The starting design is a nanobody (VHH) that sits across strands and loops of its target, a DUF960 domain-containing protein from Bacillus. All the structures here are modelled, and the effects on binding are predicted from those interfaces, not measured.

Target sequence: MANELNISGVSPILLQHIKKWRLYRETDRDAIYTIELAAVYHSRTIVVLFKDVSAVTIRDMETLSDLSDGLLHIEMQPQGMYLVEEWEEQTFRFYCRQYEVTEVE

Starting nanobody: ELQLVESGGGLVQAGGSLTVSCAASGFTIESDDMGWSRQAPGKERELVAYINFDGRTKYEDTVKGRFTISRDNAKNTLYLQMNSLKPEDTAMYYCARFVLSRDGFAYWGQGTQVTVSG

The two are predicted to dock like this:
Amino acid sequence: MANELNISGVSPILLQHIKKWRLYRETDRDAIYTIELAAVYHSRTIVVLFKDVSAVTIRDMETLSDLSDGLLHIEMQPQGMYLVEEWEEQTFRFYCRQYEVTEVE
Amino acid sequence: ELQLVESGGGLVQAGGSLTVSCAASGFTIESDDMGWSRQAPGKERELVAYINFDGRTKYEDTVKGRFTISRDNAKNTLYLQMNSLKPEDTAMYYCARFVLSRDGFAYWGQGTQVTVSG
């Protein structure tokens, strides 16, 4: 039997292009930041909210806005945080505590 | 029921070539994002090669130009052709099916051992 429930650490998806990238706080009362990533995946729009982000790096805004066929890689780390990065070039890289994925019709 | 069965591993000398295979059942690999990961003794599992449903491929830097991922839709089988093998390529190689989920879900086979000597 294949290890069908082995979800440790790897969730790569190919993003055809990025439609929206936002970094913001929900409230000015704390330093908890969210990244909203809207992108095209399998010819549909998905939105990923990355909650409680830290150590955010972006190579540069032009590279990010021009990204085509970027592999989104999300990996659980030993401390219980997720590492999130563009896999090949690290066009973006950050940690988050949680993430949520939705499809937009 | 979904199954992924890797095969084709073995012992090979440095500089040699080897192809590992992954026979899939319970789903059609043509419609999915697939890949190969590997785990060397004492190291974390790492993505090596990726192919999406549309045939676009991505490779880990240290294998670019040496490894080729492909699939045969008629046989429902995924391949990894490995050329110019090095001792650091020694690892258990796992076939993977990637699905988008809120929890980062992937299916893995049992793996096939590749050992590069010399």

Numbering runs sequentially along each chain, without an antibody scheme. In CDR2, binder Tyr50 lies against target Pro12, Leu14 and Leu71, while binder Arg56 and Lys58 form salt bridges with target Asp69 and Glu88, respectively. From CDR1, Asp33 hydrogen-bonds to target His42, and CDR3 sets its Leu100 against target Ile13, Tyr41 and Val101. The framework joins in too, with its Leu47 on target Pro12 and Trp87. Each step makes one or more swaps in the incumbent, the best design so far.

## Step 1: Positions 58, 100 and 107

Given Lys58Trp + Leu100Tyr + Tyr107Asn, the variant is expected to bind far more weakly than the starting design, which stays. It cannot be placed reliably on the target, so there are no new contacts to read. Tryptophan removes the charge that pairs with target Glu88, and tyrosine may crowd the patch around target Ile13, but the blame cannot be assigned from this step.

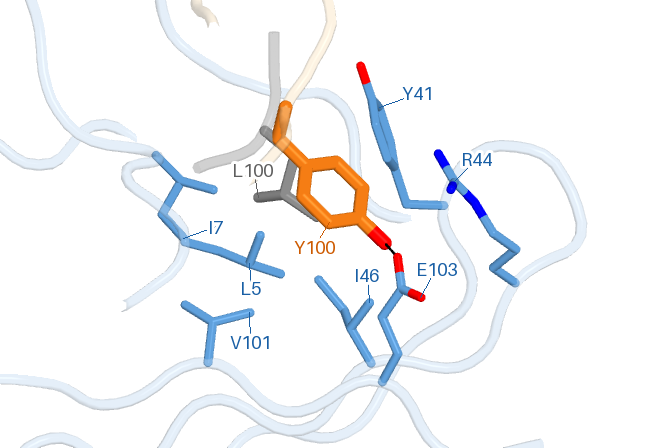
Leu100Tyr near target Tyr41, Ile46 and Val101, with the old side chain gray, the new one orange and target residues blue. Dashes in these pictures mark polar contacts in a single prediction; only those that persist from model to model count as bonds in the text.

## Step 2: Positions 31, 33 and 52

Per the model, Ser31Leu + Asp33Leu + Asn52Ile probably lowers affinity sharply, and the incumbent stands. Again no dependable binding mode emerges. All three swaps replace polar side chains with greasy ones, and leucine cannot make the hydrogen bond from binder Asp33 to target His42, a plausible part of the loss.

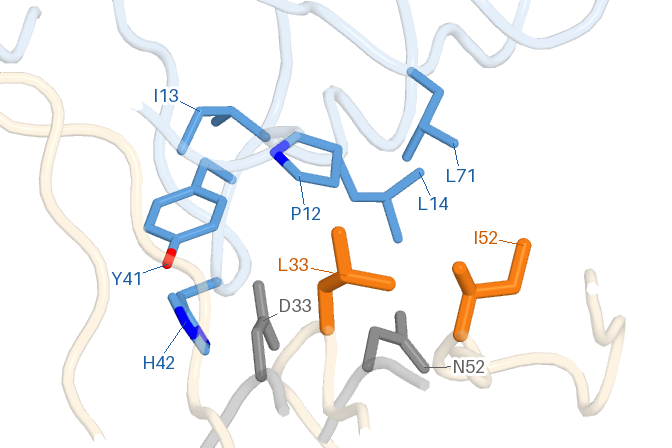
Asp33Leu and Asn52Ile beside target Leu14, Tyr41 and His42.

## Step 3: Positions 53, 56 and 58

Here Phe53Ala + Arg56Lys + Lys58Ile is examined. Predicted binding is diminished, so the swaps are dropped. Binder Ala53 no longer holds contact with target His42. Binder Ile58 still touches target Trp87 and Glu88, but gives up the salt bridge and the hydrogen bond to the target's Asp69 backbone. Binder Lys56 preserves the charge pair with target Asp69, making it the least likely culprit.

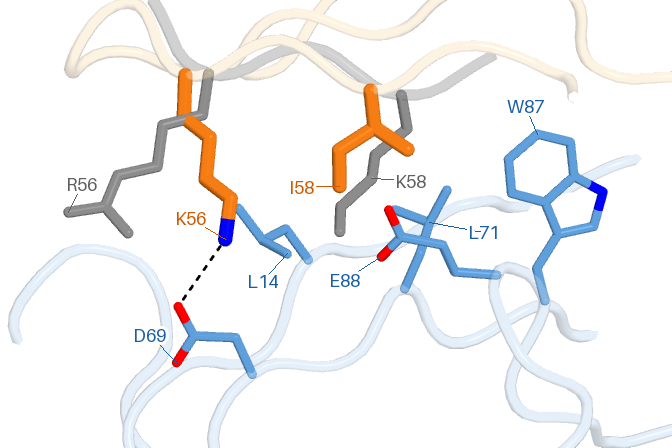
Lys58Ile and Arg56Lys with target Leu14, Asp69, Trp87 and Glu88.

## Step 4: Positions 53, 56 and 103

With Phe53Tyr + Arg56Lys + Asp103Thr, the variant is expected to surpass the incumbent in binding, and it takes over. The conservative CDR2 swaps keep a ring on target His42 and a positive charge at target Asp69. Binder Thr103 hydrogen-bonds through its backbone to target Tyr99, and binder Arg102 gains a salt bridge to target Glu100, although binder Trp108 loses target Asn3 and Val10. Removing the neighbouring acid may free the arginine, but no swap is isolated here.

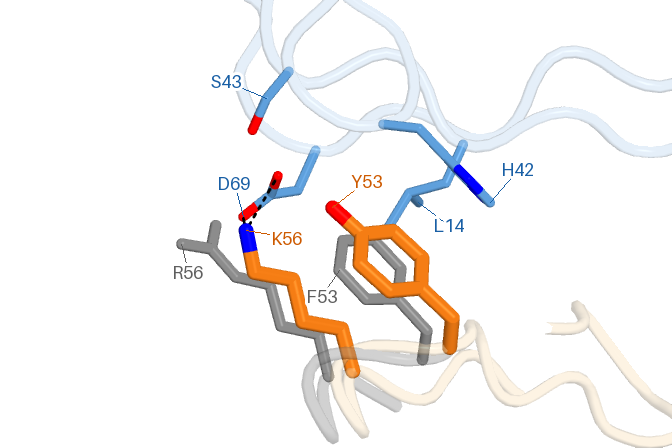
Arg56Lys and Phe53Tyr with target Leu14, His42, Ser43 and Asp69.

## Step 5: Positions 59, 100 and 104

The model suggests that Tyr59Leu + Leu100Phe + Gly104Asp leaves affinity about the same, so the step 4 design stays. Binder Phe100 keeps the leucine's hydrophobic partners and adds target Ile46, while binder Asp104 touches target Val10 and hydrogen-bonds to target Tyr99. Binder position 59 remains peripheral. The salt bridge from binder Arg102 and the hydrogen bond from binder Thr103 disappear, perhaps cancelling the gains.

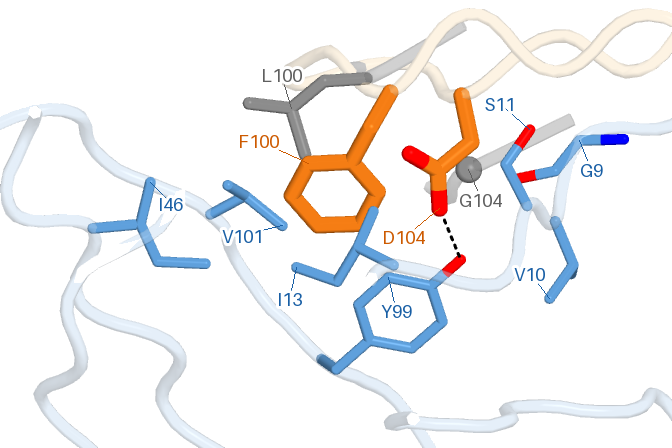
Leu100Phe and Gly104Asp among target Val10, Ile13, Ile46 and Tyr99.

## Step 6: Positions 53, 56 and 102

Next comes Tyr53Asn + Lys56Leu + Arg102Ser. Computed binding is essentially unaffected, and the incumbent is kept. The salt bridges to target Asp69 and Glu100 go, but binder Leu56 still rests on target Leu14 and Asp69. Binder Asn53 hydrogen-bonds to target His42, and binder Ser102 to target Tyr99 and the Val101 backbone. These particular charge pairs seem replaceable when other contacts fill in.

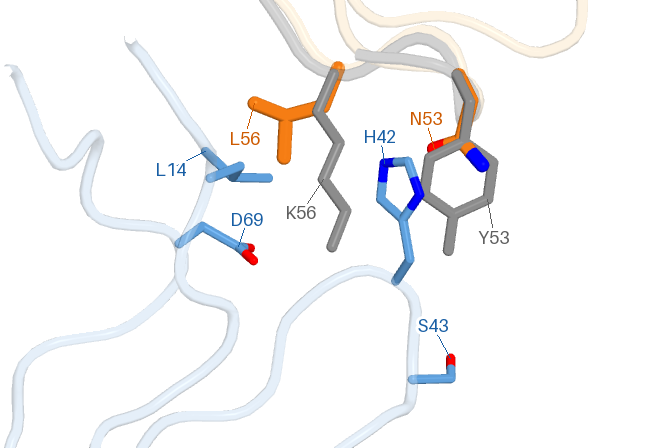
Lys56Leu and Tyr53Asn near target Leu14, His42 and Asp69.

## Step 7: Positions 98, 100 and 107

Given Phe98Ile + Leu100Glu + Tyr107Phe, expected binding falls far short of the incumbent's, and the variant is discarded. The model finds no convincing placement for it. My main suspect is binder Glu100, which would bring a charge into the hydrophobic patch at target Ile13 and Val101, though losing the ring over target Pro12 could also matter.

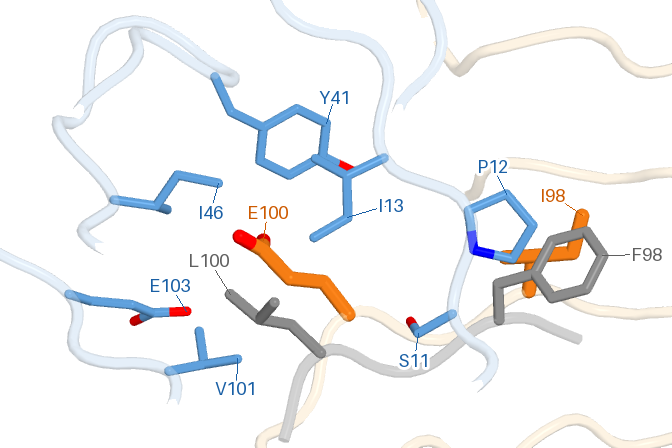
Leu100Glu and Phe98Ile with target Pro12, Ile13, Tyr41 and Val101.

## Step 8: Position 50

Per the model, Tyr50Leu probably lowers affinity, so tyrosine stays. Leucine retains target Leu71 but loses target Pro12 and Leu14, and nearby binder Lys58 comes off target Trp87. Polar contacts from binder Arg102 and Thr103 also lapse. The broad ring apparently spans a surface that a smaller aliphatic side chain cannot cover.

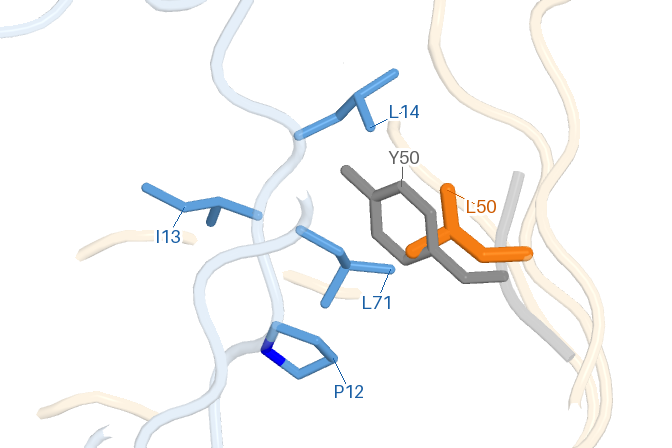
Tyr50Leu against target Pro12, Leu14 and Leu71.

## Step 9: Position 52

Here Asn52Ala is examined. Predicted binding is about unchanged, and the swap is not kept. Alanine touches target Leu14 as asparagine does, suggesting that the amide is dispensable. Elsewhere there are trades: binder Leu100 gains target Ile46, for example, while binder Arg102 loses its salt bridge.

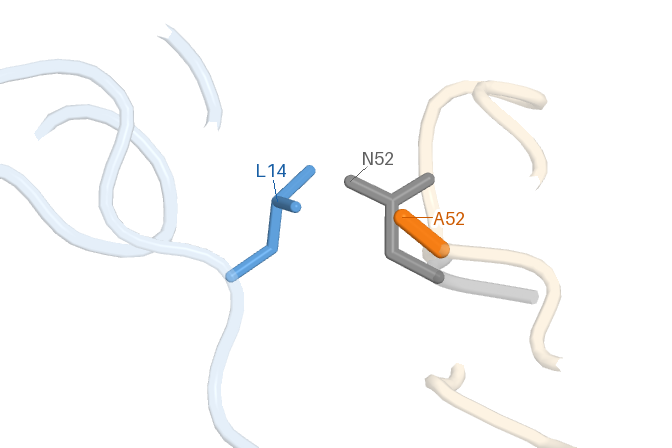
Asn52Ala beside target Leu14.

## Step 10: Position 33

With Asp33Ser, the variant is expected to bind less well than the incumbent, which remains. The hydrogen bond to target His42 vanishes, and serine finds no lasting partner. It is probably too short, and it lacks the carboxylate that suits a histidine. Farther away, binder Lys58, Arg102 and Phe105 also lose contacts.

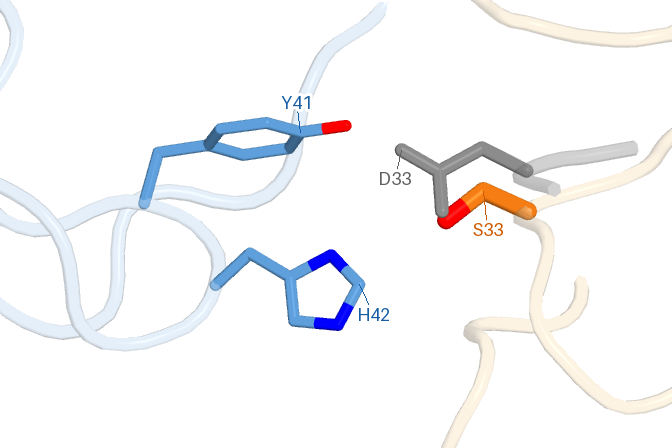
Asp33Ser near target Tyr41 and His42.

## Step 11: Positions 33, 50 and 106

According to the model, Asp33Ser + Tyr50Lys + Ala106Thr probably costs a great deal of affinity, and it is set aside. The nanobody adopts a different pose. Binder Lys50 leaves target Pro12 and Leu14 for target Trp87 and a salt bridge with Glu88, binder Ser33 has no bond to target His42, and binder Thr106 makes no stable contact. Disturbing two anchors at once may be what unseats it.

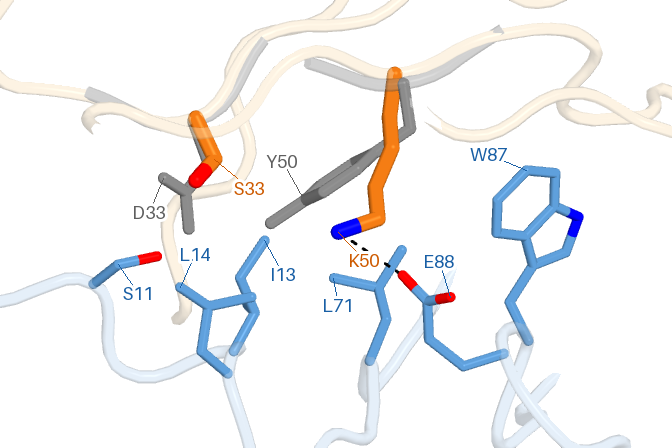
Tyr50Lys and Asp33Ser near target Leu14, Leu71, Trp87 and Glu88, with the old binder laid onto the new pose.

## Step 12: Position 50

Now Tyr50Ile is tried. Modelled binding is diminished, and tyrosine is again retained. Isoleucine reaches target Pro12 and Leu71 but misses target Leu14. Binder Lys58 loses some packing and binder Lys64 its salt bridge to target Glu88, which a new hydrogen bond from binder Tyr53 to target Gln16 evidently does not repay. Every replacement so far loses target Leu14, pointing to the ring's reach.

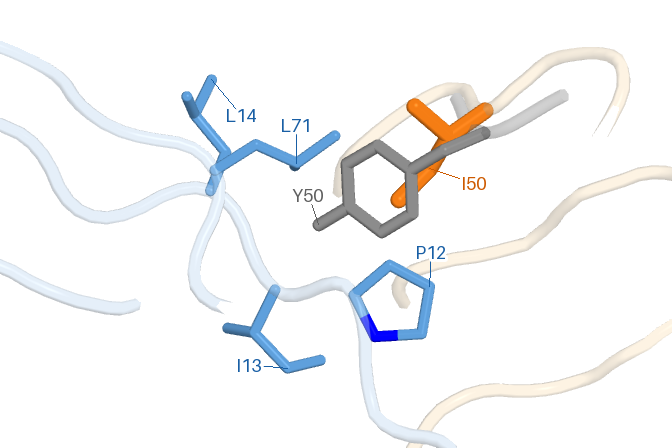
Tyr50Ile with target Pro12, Leu14 and Leu71.

## Step 13: Position 58

Given Lys58Trp alone, the variant is expected to fall far below the incumbent in binding, and it is rejected. No trustworthy pose results. The lysine lays its aliphatic stem along target Leu14 and Trp87 and offers its amine to target Glu88 and the Asp69 backbone. A bulky, neutral indole presumably cannot do that double job. This swap could by itself account for step 1.

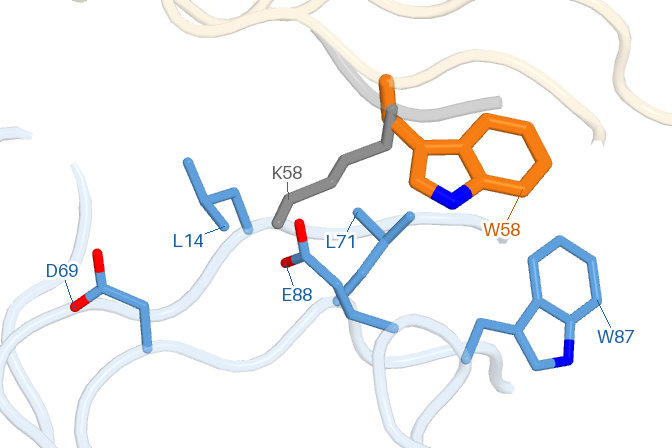
Lys58Trp among target Leu14, Asp69, Trp87 and Glu88.

## Step 14: Positions 58, 103 and 106

Per the model, Lys58Arg + Thr103His + Ala106Met probably weakens binding, so the incumbent holds. Arginine keeps the lysine's interactions, but the pose shifts, with binder His103, Gly104 and Met106 pairing backbone to backbone with target Ser8, Ile7 and Leu5. Binder Tyr107 loses target Leu5, and binder Trp108 loses target Asn6. The contacts do not clearly explain the decline.

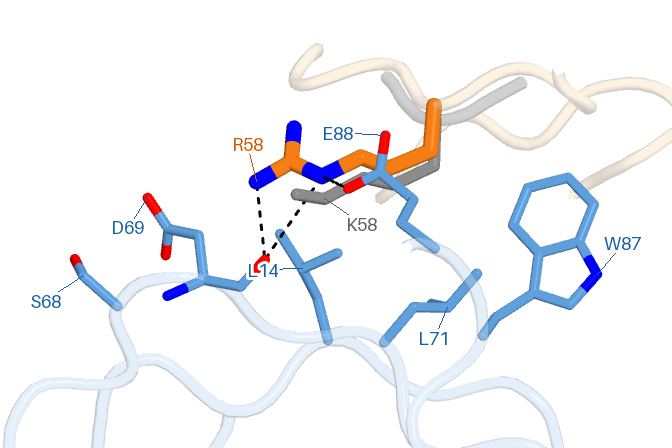
Lys58Arg with target Leu14, Asp69, Trp87 and Glu88.

## Step 15: Positions 98, 104 and 106

Here Phe98Tyr + Gly104Ala + Ala106Met is examined. Predicted binding is enhanced, and this becomes the incumbent. Binder Ala104 makes main-chain hydrogen bonds with target Val10 and Ser11 and nestles against target Ser11 and Ile13. Binder Met106, where alanine only grazed the surface, pairs with the backbone of target Ser8 and leans on Ser8 and Ser11. Binder Tyr98 adds contact with target Ser11.

This closer, strand-like fit seems to outweigh the polar contacts lost from binder Arg102 and Thr103. The credit belongs to the set, particularly as Ala106Met also appears in step 14.

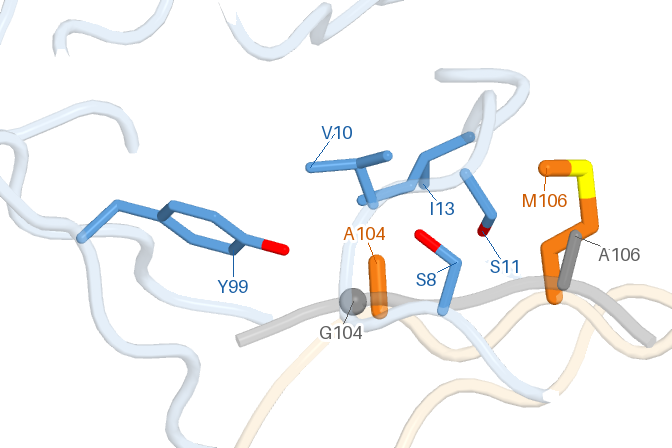
Gly104Ala and Ala106Met along target Ser8, Val10, Ser11 and Ile13.

## Step 16: Position 101

With Ser101Gly, the variant is expected to outdo the incumbent in binding, and it is carried forward. Serine and glycine alike only brush target Val101, so direct contact does not explain the gain. Elsewhere, binder Arg102 recovers its salt bridge to target Glu100, and binder Tyr53 hydrogen-bonds to target Ser43. Glycine's backbone freedom may let the loop settle more comfortably.

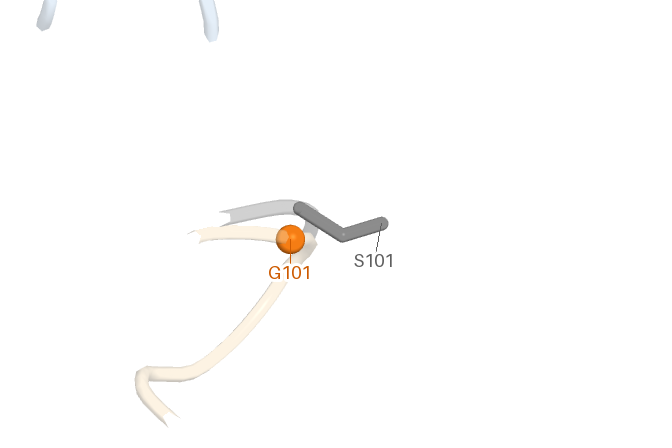
Ser101Gly, with no target residue close enough to be drawn.

## Step 17: Positions 33, 59 and 105

The model indicates that Asp33Tyr + Tyr59Ile + Phe105Asn probably lowers affinity severely, and the swaps are dropped. The variant's placement is too uncertain to interpret. A large ring replaces the carboxylate that engages target His42, a likely problem given step 10. Changing binder Phe105, whose backbone bonds to target Ser11, could also unsettle CDR3.

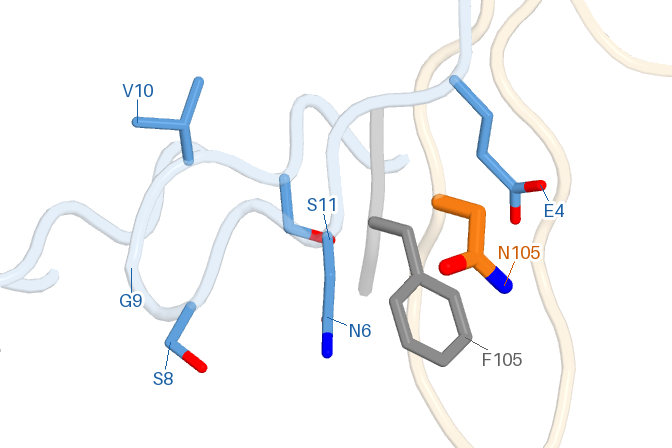
Phe105Asn near target Asn6, Ser8, Val10 and Ser11.

## What this target wants

The best design overall is that of step 16, predicted to bind far better than the start, with a confidently modelled interface. It carries Phe53Tyr + Arg56Lys + Phe98Tyr + Ser101Gly + Asp103Thr + Gly104Ala + Ala106Met.

Final nanobody: ELQLVESGGGLVQAGGSLTVSCAASGFTIESDDMGWSRQAPGKERELVAYINYDGKTKYEDTVKGRFTISRDNAKNTLYLQMNSLKPEDTAMYYCARYVLGRTAFMYWGQGTQVTVSG

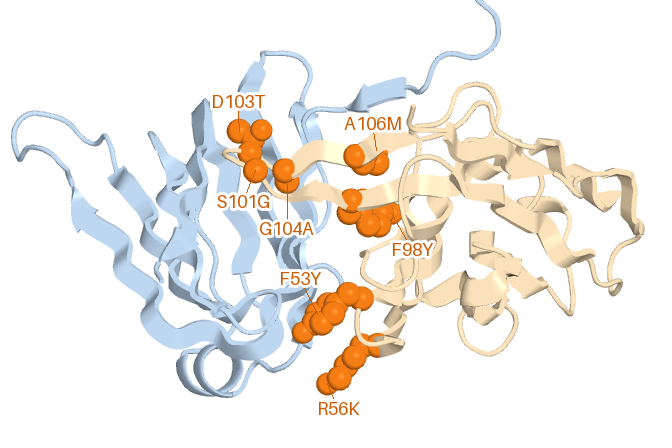
The whole final complex, with the target pale blue, the binder pale orange and side chains that differ from the start as orange spheres.

The predictions favor keeping three binder anchors, each supported by single swaps. Position 33 wants aspartate facing target His42. Position 50 wants tyrosine's broad ring across target Pro12, Leu14 and Leu71. Position 58 wants lysine, slender and positive, between target Asp69, Trp87 and Glu88. Less directly, they favor a hydrophobe such as leucine or phenylalanine at binder position 100, against target Ile13, Tyr41, Ile46 and Val101.

Every predicted gain involves CDR3. Glycine is favored at binder position 101, and the combination of binder Tyr98, Ala104 and Met106 accompanies close backbone pairing along the target's Asn6 to Ser11 stretch. Binder position 52 tolerates alanine, and positions 53, 56 and 102 appear adaptable when the replacements keep touching the target.

The predictions argue against shrinking the ring at binder position 50, removing the acid at 33 or putting tryptophan at 58, and probably against a charge at 100. They favor leaving the anchors in place and refining how CDR3 lies along the target.